# Fitting a minibinder to the helices of an iron-sulphur binding domain

The surface this minibinder covered was mostly helical, a stretch of aliphatic and aromatic side chains with charged residues among them. It belongs to the target, an NADH-ubiquinone oxidoreductase 51kDa subunit iron-sulphur binding domain-containing protein.

Target sequence: MNKQADIVKCIARLSLFYKHESCGQCTPCREGCNWLNKMMWRFVDGKAKPSEIDMMWELSKQIEGHTICALGDAAAWPVQGLIRHFRPELERRMAEFHAQQEALKQKKIAA

Starting binder, 73 residues: GGFPSMPDEEEDMLSMSEEEMEEEMRMLMNFMRKVYGEEDSEHSRRKLMVSMSMIRRMYMYIMRMKMRRRRNQ

A model of the two together, with the target as the first chain:
């Protein structure tokens, strides 16, 4: 079904926005939003390892409820929803990326 | 690229048409309703309301950045 839009990329854009909107006053929000954004773009490209899904979940829990403002909570919620409902899609992207990288290695060796 | 640029994700954001941004905003809002709208609780409703507001703010932010970039070029 090719109409399933790239929700992972949309959430990655949202995480970039939260990084820009973080006031920087509290360390969990500033550092957490930065890490969420970095990891989200790795999921978009499929570069992440499967263990990074669990790492992102734990990071989101360290941010949620631990910031001065509600922005940290808002940053964590889409990520948590994505992991709960779209984990197979994240894993599919990882499988595709690593298969492509392996094929590229074989082409370079054959050349 | 012949010149250093901002990170690819930021440039990708600025390259979106208004129509693409509206579609993606709708997708994000539908996603949040799907993952949090099934819980019938005051807490879930607050998560939805806050998230919808933030998604709208992101769209406005992107539009402002596109306008600023055009004027500054």
């Amino acid at each position: 079904m090719n109409k399933q839009a790239d929700i992972v990329k949309c959430i990655a854009r949202l995480s970039l926005f939260y990084k820009h909107e973080s006031c920087g006053q509290c360390t969990p929000c500033r550092e957490g939003c930065n890490w969420l954004n970095k990891m989200m773009w790795r999921f978009v490209d499929g570069k992440a390892k499967p263990s990074e899904i669990d790492m992102m979940w734990e990071l989101s829990k360290q941010i949620e409820g631990h910031t001065i403002c509600a922005l940290g909570d808002a940053a964590a919620w889409p990520v948590q929803g994505l992991i709960r409902h779209f984990r197979p899609e994240l894993e599919r992207r990882m499988a595709e990326f690593h298969a492509q990288q392996e094929a590229l290695k074989q082409k370079k060796i054959a050349a | 690229g012949g010149f250093p640029s901002m990170p690819d994700e930021e440039e990708d954001m600025l390259s979106m048409s208004e129509e693409e941004m509206e579609e993606e905003m709708r997708m994000l809002m539908n996603f949040m309703r799907k993952v949090y709208g099934e819980e019938d609780s005051e807490h879930s409703r607050r998560k939805l309301m806050v998230s919808m507001s933030m998604i709208r703010r992101m769209y406005m932010y992107i539009m402002r950045m596109k306008m600023r970039r055009r004027r500054n070029q």

Binder helix 1 lay near the target's K9, R13 and W41. Helix 2 ran from the target's C10 and I11 toward H85 and F86, and helix 3 stretched from the target's W77 to F17. Each design was made from the incumbent, the best design up to that point, and compared with it. All structures and binding effects described here were computed, and none was measured in an experiment.

## Helix 2 and the patch around the target's W77

The first design, V35→L, left predicted affinity about where it was. On helix 2, V35 had rested against the target's G81 and H85. The longer leucine touched only G81, and the neighbouring binder residue Y36 lost its hydrogen bond to the backbone of the target's W77. These losses carried no clear cost, but the starting design remained the incumbent.

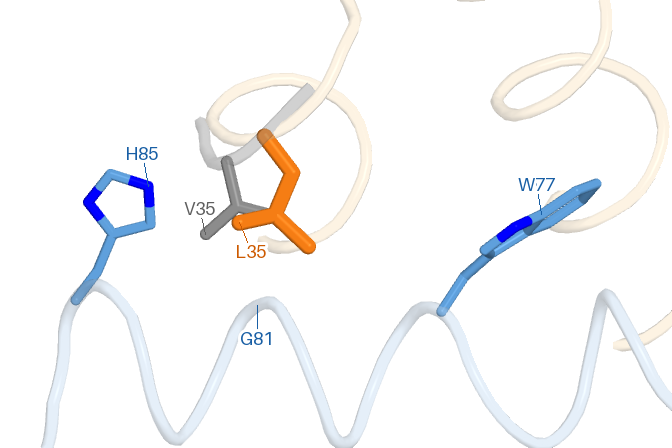
V35→L, with the old side chain in gray, the new one in orange and the target's W77, G81 and H85 in blue. Only one of the repeated predictions is pictured each time, with dashes for its possible hydrogen bonds; the text counts only contacts that most of the models share.

With L28→E, predicted affinity fell. This helix 2 leucine had sat against the target's C10 and I11, and glutamate kept only C10. The binder's F31 also lost touch with the target's G81, as did the binder's M58 with the target's R13. A carboxylate probably suited this nonpolar spot poorly, since it would have to shed water with little in return.

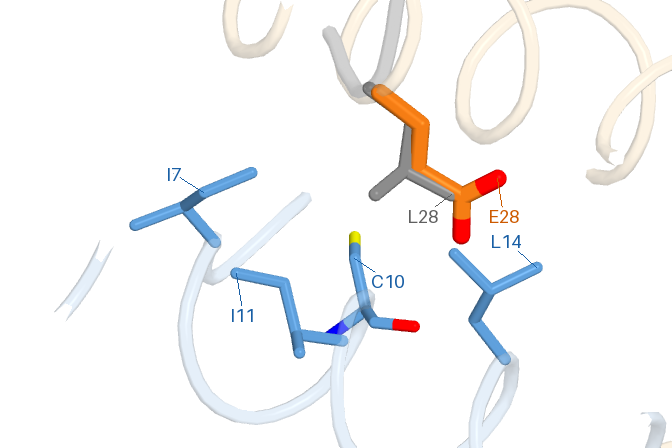
L28→E beside the target's I7, C10, I11 and L14.

E24→Y made no real difference to predicted affinity. Earlier on helix 2, E24 had touched the target's C10 and formed a salt bridge with its R13. Tyrosine lay against both and hydrogen-bonded to the target backbone at C10 and L14, while other contacts came and went. The new interactions may simply have offset the lost salt bridge, and the replacement was not kept.

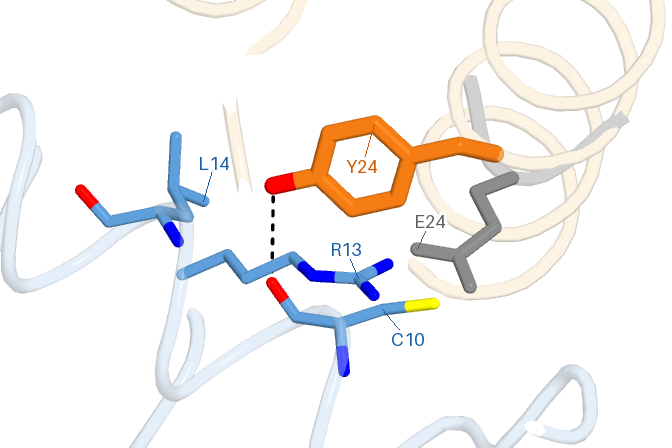
E24→Y with the target's C10, R13 and L14.

On helix 3, K47→R was predicted neither to stabilize nor to destabilize the complex. Lysine and arginine both lay against the target's W77, and the only loss was a contact between the binder's M58 and the target's R13. One long, positive side chain seemed to serve as well as the other, so lysine stayed.

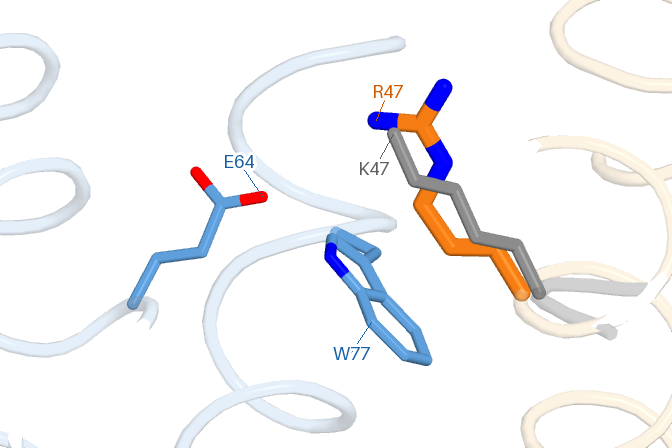
K47→R near the target's E64 and W77.

F31→W was predicted to destabilize the complex. From helix 2, F31 reached into a hydrophobic pocket formed by the target's I7, I11, G81, L82 and F86. Tryptophan touched the same residues, so the contacts did not explain the result. Its larger double ring may have fitted the space less comfortably.

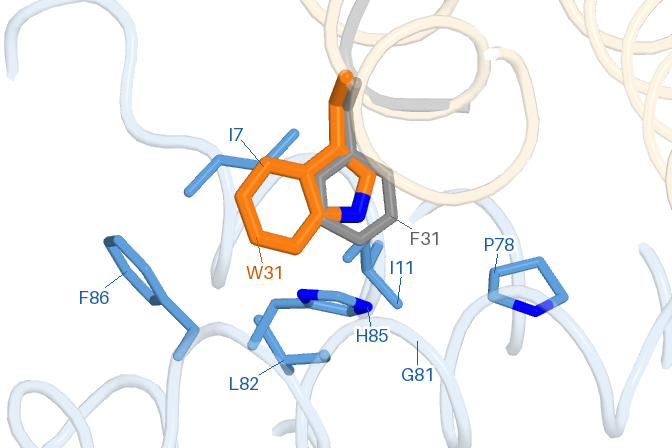
F31→W among the target's I7, I11, G81, L82 and F86.

## Around the target's R13 and W41

Predicted affinity rose with M58→F. On helix 3, methionine and phenylalanine both met the target's R13, L14 and F17. Elsewhere, the binder's M13 and I55 actually lost their respective contacts with the target's L16 and L14. The gain therefore seemed to lie in the quality of the fit: a flat, rigid ring can cover nonpolar surface while giving up less freedom than a flexible methionine. This design became the incumbent.

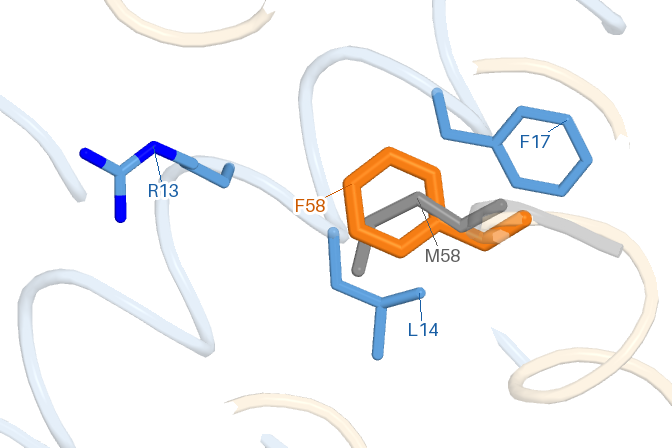
M58→F against the target's R13, L14 and F17.

The pair D12→Q + M32→I lowered predicted affinity. On helix 1, D12 had formed salt bridges with the target's K9 and R13, whereas neutral glutamine found no lasting partner. On helix 2, M32 had touched the target's W77 and P78, and the shorter, branched isoleucine reached only P78. Either loss could have been responsible, and neither replacement was carried forward.

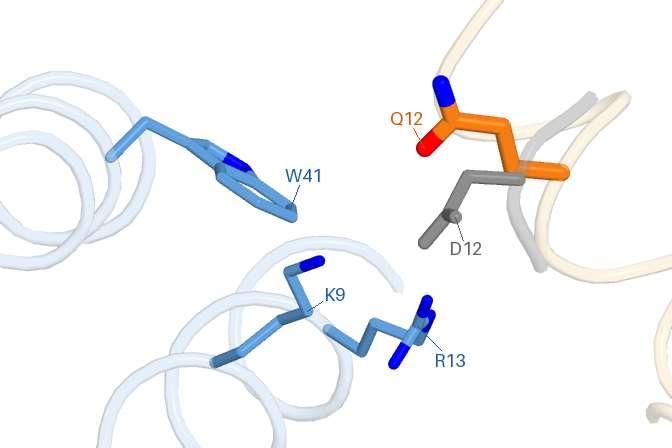
D12→Q with the target's K9, R13 and W41.

E9→Q was predicted to stabilize the complex. The helix 1 glutamate had already leaned on the target's W41 and hydrogen-bonded to it. Glutamine preserved this, added a hydrogen bond to the target's N37 and reached its L16. The binder's P7 also settled against W41, although the binder's D12 lost its salt bridge to the target's K9. An amide can donate hydrogen bonds as well as accept them, which plausibly suited these uncharged partners better than a carboxylate did. Q9 joined F58 in the incumbent.

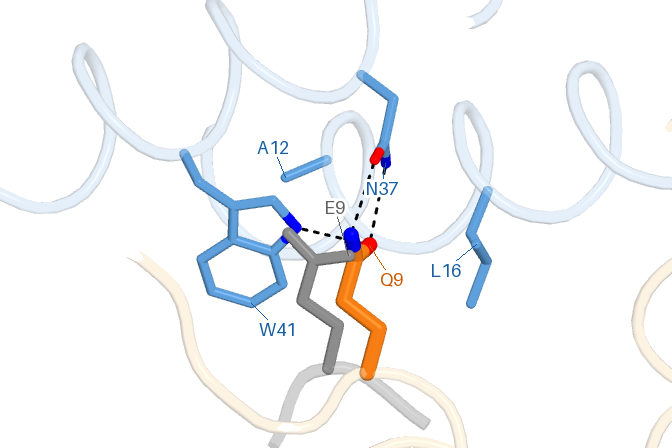
E9→Q beside the target's A12, L16, N37 and W41.

## Where helices 2 and 3 meet the target

For P4→A + L28→D, predicted affinity fell sharply. P4, in the binder's opening loop, had only grazed the target's K47, and alanine made no consistent contact. The binder's L28 had been nestled against the target's C10, I11 and L14, while aspartate merely brushed I7, C10 and I11. The binder's opening loop also shifted its contacts. The two replacements could not be separated, but the earlier glutamate result made a short, charged side chain at position 28 the likelier cause.

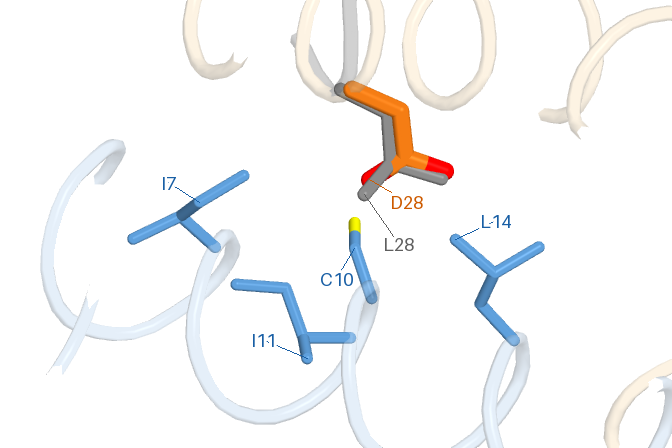
L28→D facing the target's I7, C10, I11 and L14.

R57→K left predicted affinity essentially unchanged. On helix 3, arginine had lain along the target's F17 and formed a salt bridge with its E21. Lysine kept the F17 contact without the bridge, and the binder's M54 parted from the target's L71. The bridge therefore appeared to contribute little, at least while a long, positive side chain remained. The incumbent kept R57.

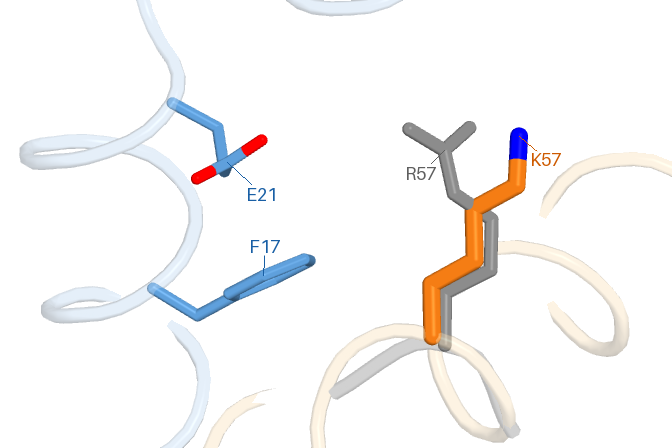
R57→K with the target's F17 and E21.

F31→W, now made on the binder carrying Q9 and F58, again lowered predicted affinity. Tryptophan gained the target's G81 but gave up its F86. The binder's L28 also lost the target's I11, and the binder's P7 left the target's W41. This was consistent with a ring too bulky to settle into the pocket without disturbing its neighbours.

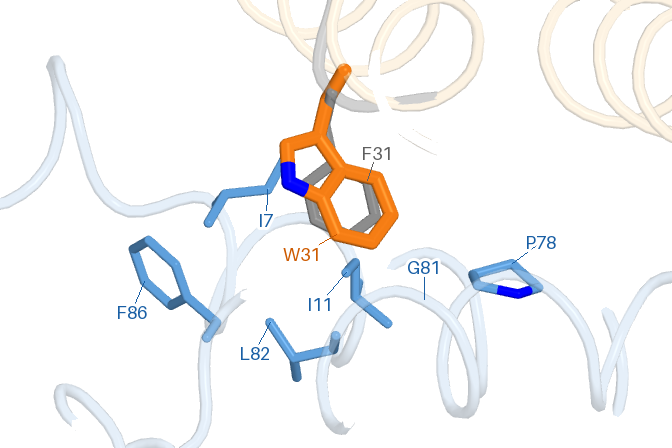
F31→W surrounded by the target's I7, I11, P78, G81, L82 and F86.

The replacement F58→L was predicted to destabilize the complex. Leucine still met the target's L14 and F17 but no longer reached its R13, and contacts in the binder's opening loop were rearranged. Since phenylalanine had now outdone both methionine and leucine, hydrophobicity alone seemed insufficient to explain its advantage. The breadth of an aromatic ring probably mattered, and F58 stayed.

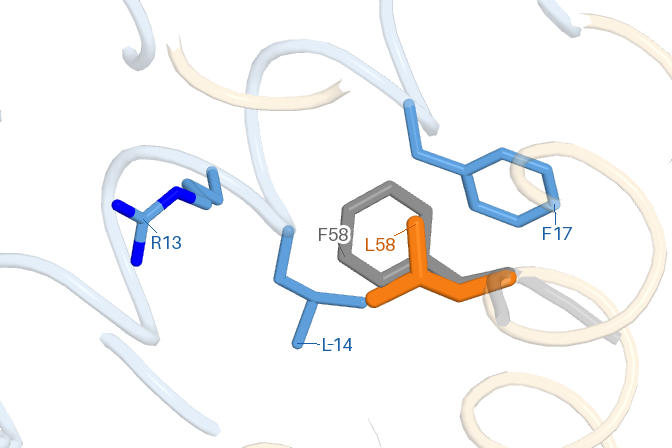
F58→L next to the target's R13, L14 and F17.

With F31→M + R57→M, predicted affinity dropped. Methionine at position 31 retained the target's I7, I11 and F86 but missed L82. Methionine at position 57 could form no salt bridge with the target's E21 and only skimmed its F17, while the binder's M54 lost the target's L71. A less completely filled pocket, a looser hold by helix 3, or both could have accounted for the drop.

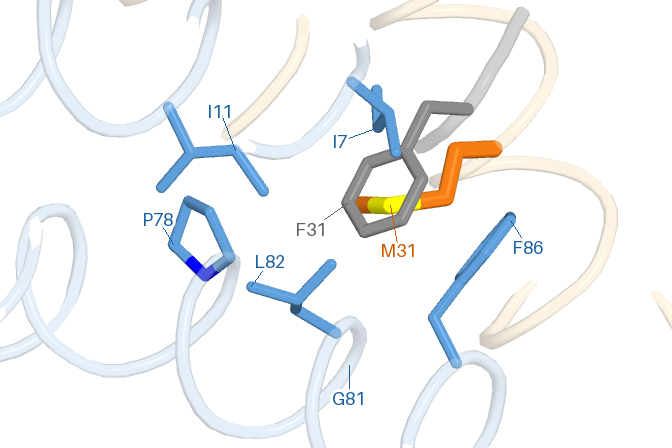
F31→M among the target's I7, I11, L82 and F86.

## Along helix 2, from the target's F86 to C10

Predicted affinity held steady with K34→V. The helix 2 lysine had rested on the target's F86, whereas the shorter valine had no regular contact with the target. In the binder's opening loop, P4 took over from P7 against the target's W41. The lysine's contact was apparently dispensable, but removing it brought no benefit, and the incumbent stood.

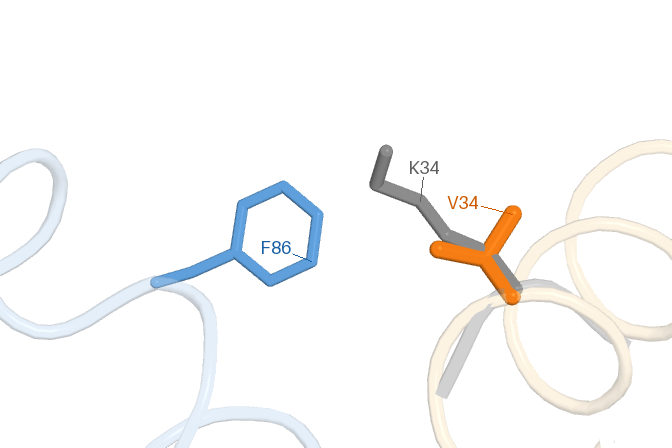
K34→V near the target's F86.

Together, E24→L + F31→Y were predicted to stabilize the complex. Leucine at position 24 gave up the salt bridge to the target's R13 but lay against that residue and C10. Tyrosine at position 31 kept the target's I7, I11, L82 and F86, added P78, and hydrogen-bonded to the backbone of P78 and L82. The binder's M13 also gained the target's R13 and L16, and the binder's M27 gained the target's C10.

Tyrosine may have preserved the fit of phenylalanine while its hydroxyl found polar backbone partners, and leucine may have suited the nonpolar stem of the target's arginine. Neither replacement was tried alone, so the credit belonged to the pair. Both entered the incumbent.

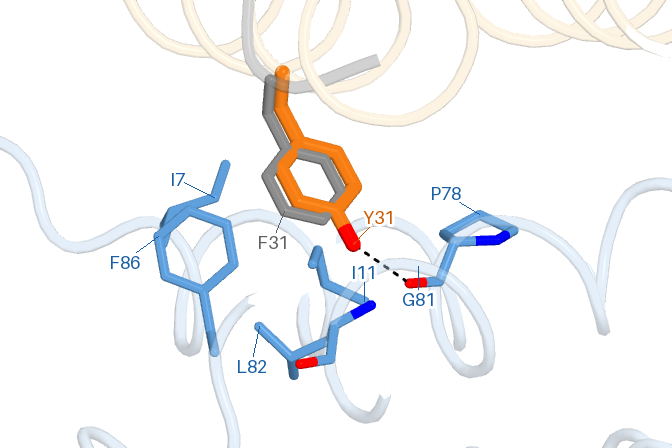
F31→Y with the target's I7, I11, P78, G81, L82 and F86.

L28→K brought a steep fall in predicted affinity. Leucine had been seated against the target's C10, I11 and L14. With lysine, the binder could not be placed reliably on the target, so there were no new contacts to interpret. As with glutamate and aspartate, the likely problem was a charge on a hydrophobic patch, and the incumbent kept its leucine.

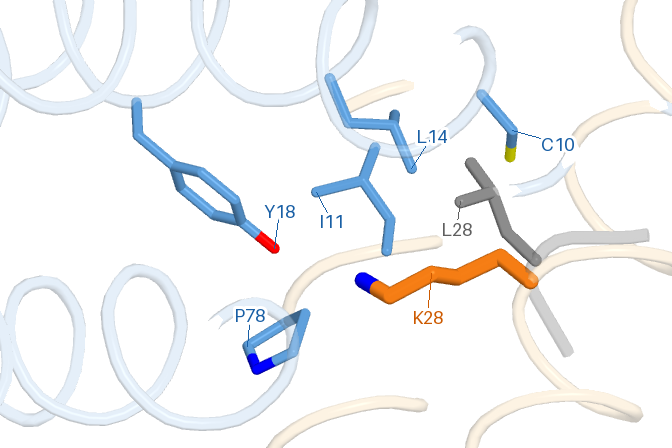
L28→K with the target's C10, I11, L14, Y18 and P78.

## The interface as a whole

The best design overall carried E9→Q + E24→L + F31→Y + M58→F. Its predicted affinity was far above that of the starting binder, and its interface was modelled with confidence.

Final binder: GGFPSMPDQEEDMLSMSEEEMEELMRMLMNYMRKVYGEEDSEHSRRKLMVSMSMIRRFYMYIMRMKMRRRRNQ

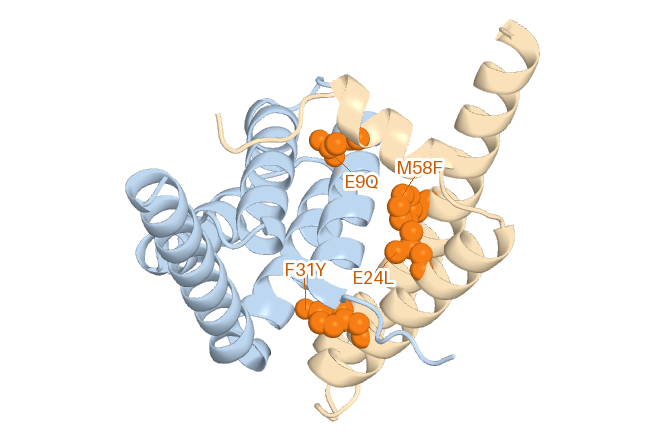
The whole final complex, with the target in pale blue, the binder in pale orange and the side chains that differ from the start as orange spheres.

The predictions favored a hydrophobic centre built on binder positions 28, 31 and 58. Position 28 did best as leucine against the target's C10, I11 and L14. Position 31 suited a single aromatic ring in the pocket lined by the target's I7, I11, L82 and F86, with the best result coming from a backbone-bonding tyrosine paired with leucine at binder position 24. Position 58 preferred phenylalanine across the target's R13, L14 and F17. On helix 1, the predictions favored a neutral amide at position 9, able to hydrogen-bond with the target's N37 and W41.

Binder positions 34, 35, 47 and 57 each tolerated a replacement without gaining from it. The predictions argued against a charge of either sign at position 28, tryptophan at 31, and trading the ring at 58 for an aliphatic chain. They also disfavored D12→Q + M32→I and F31→M + R57→M, though only as pairs. In these models, the target was best served by nonpolar side chains sized to its surface, with polar groups placed where a partner was within reach.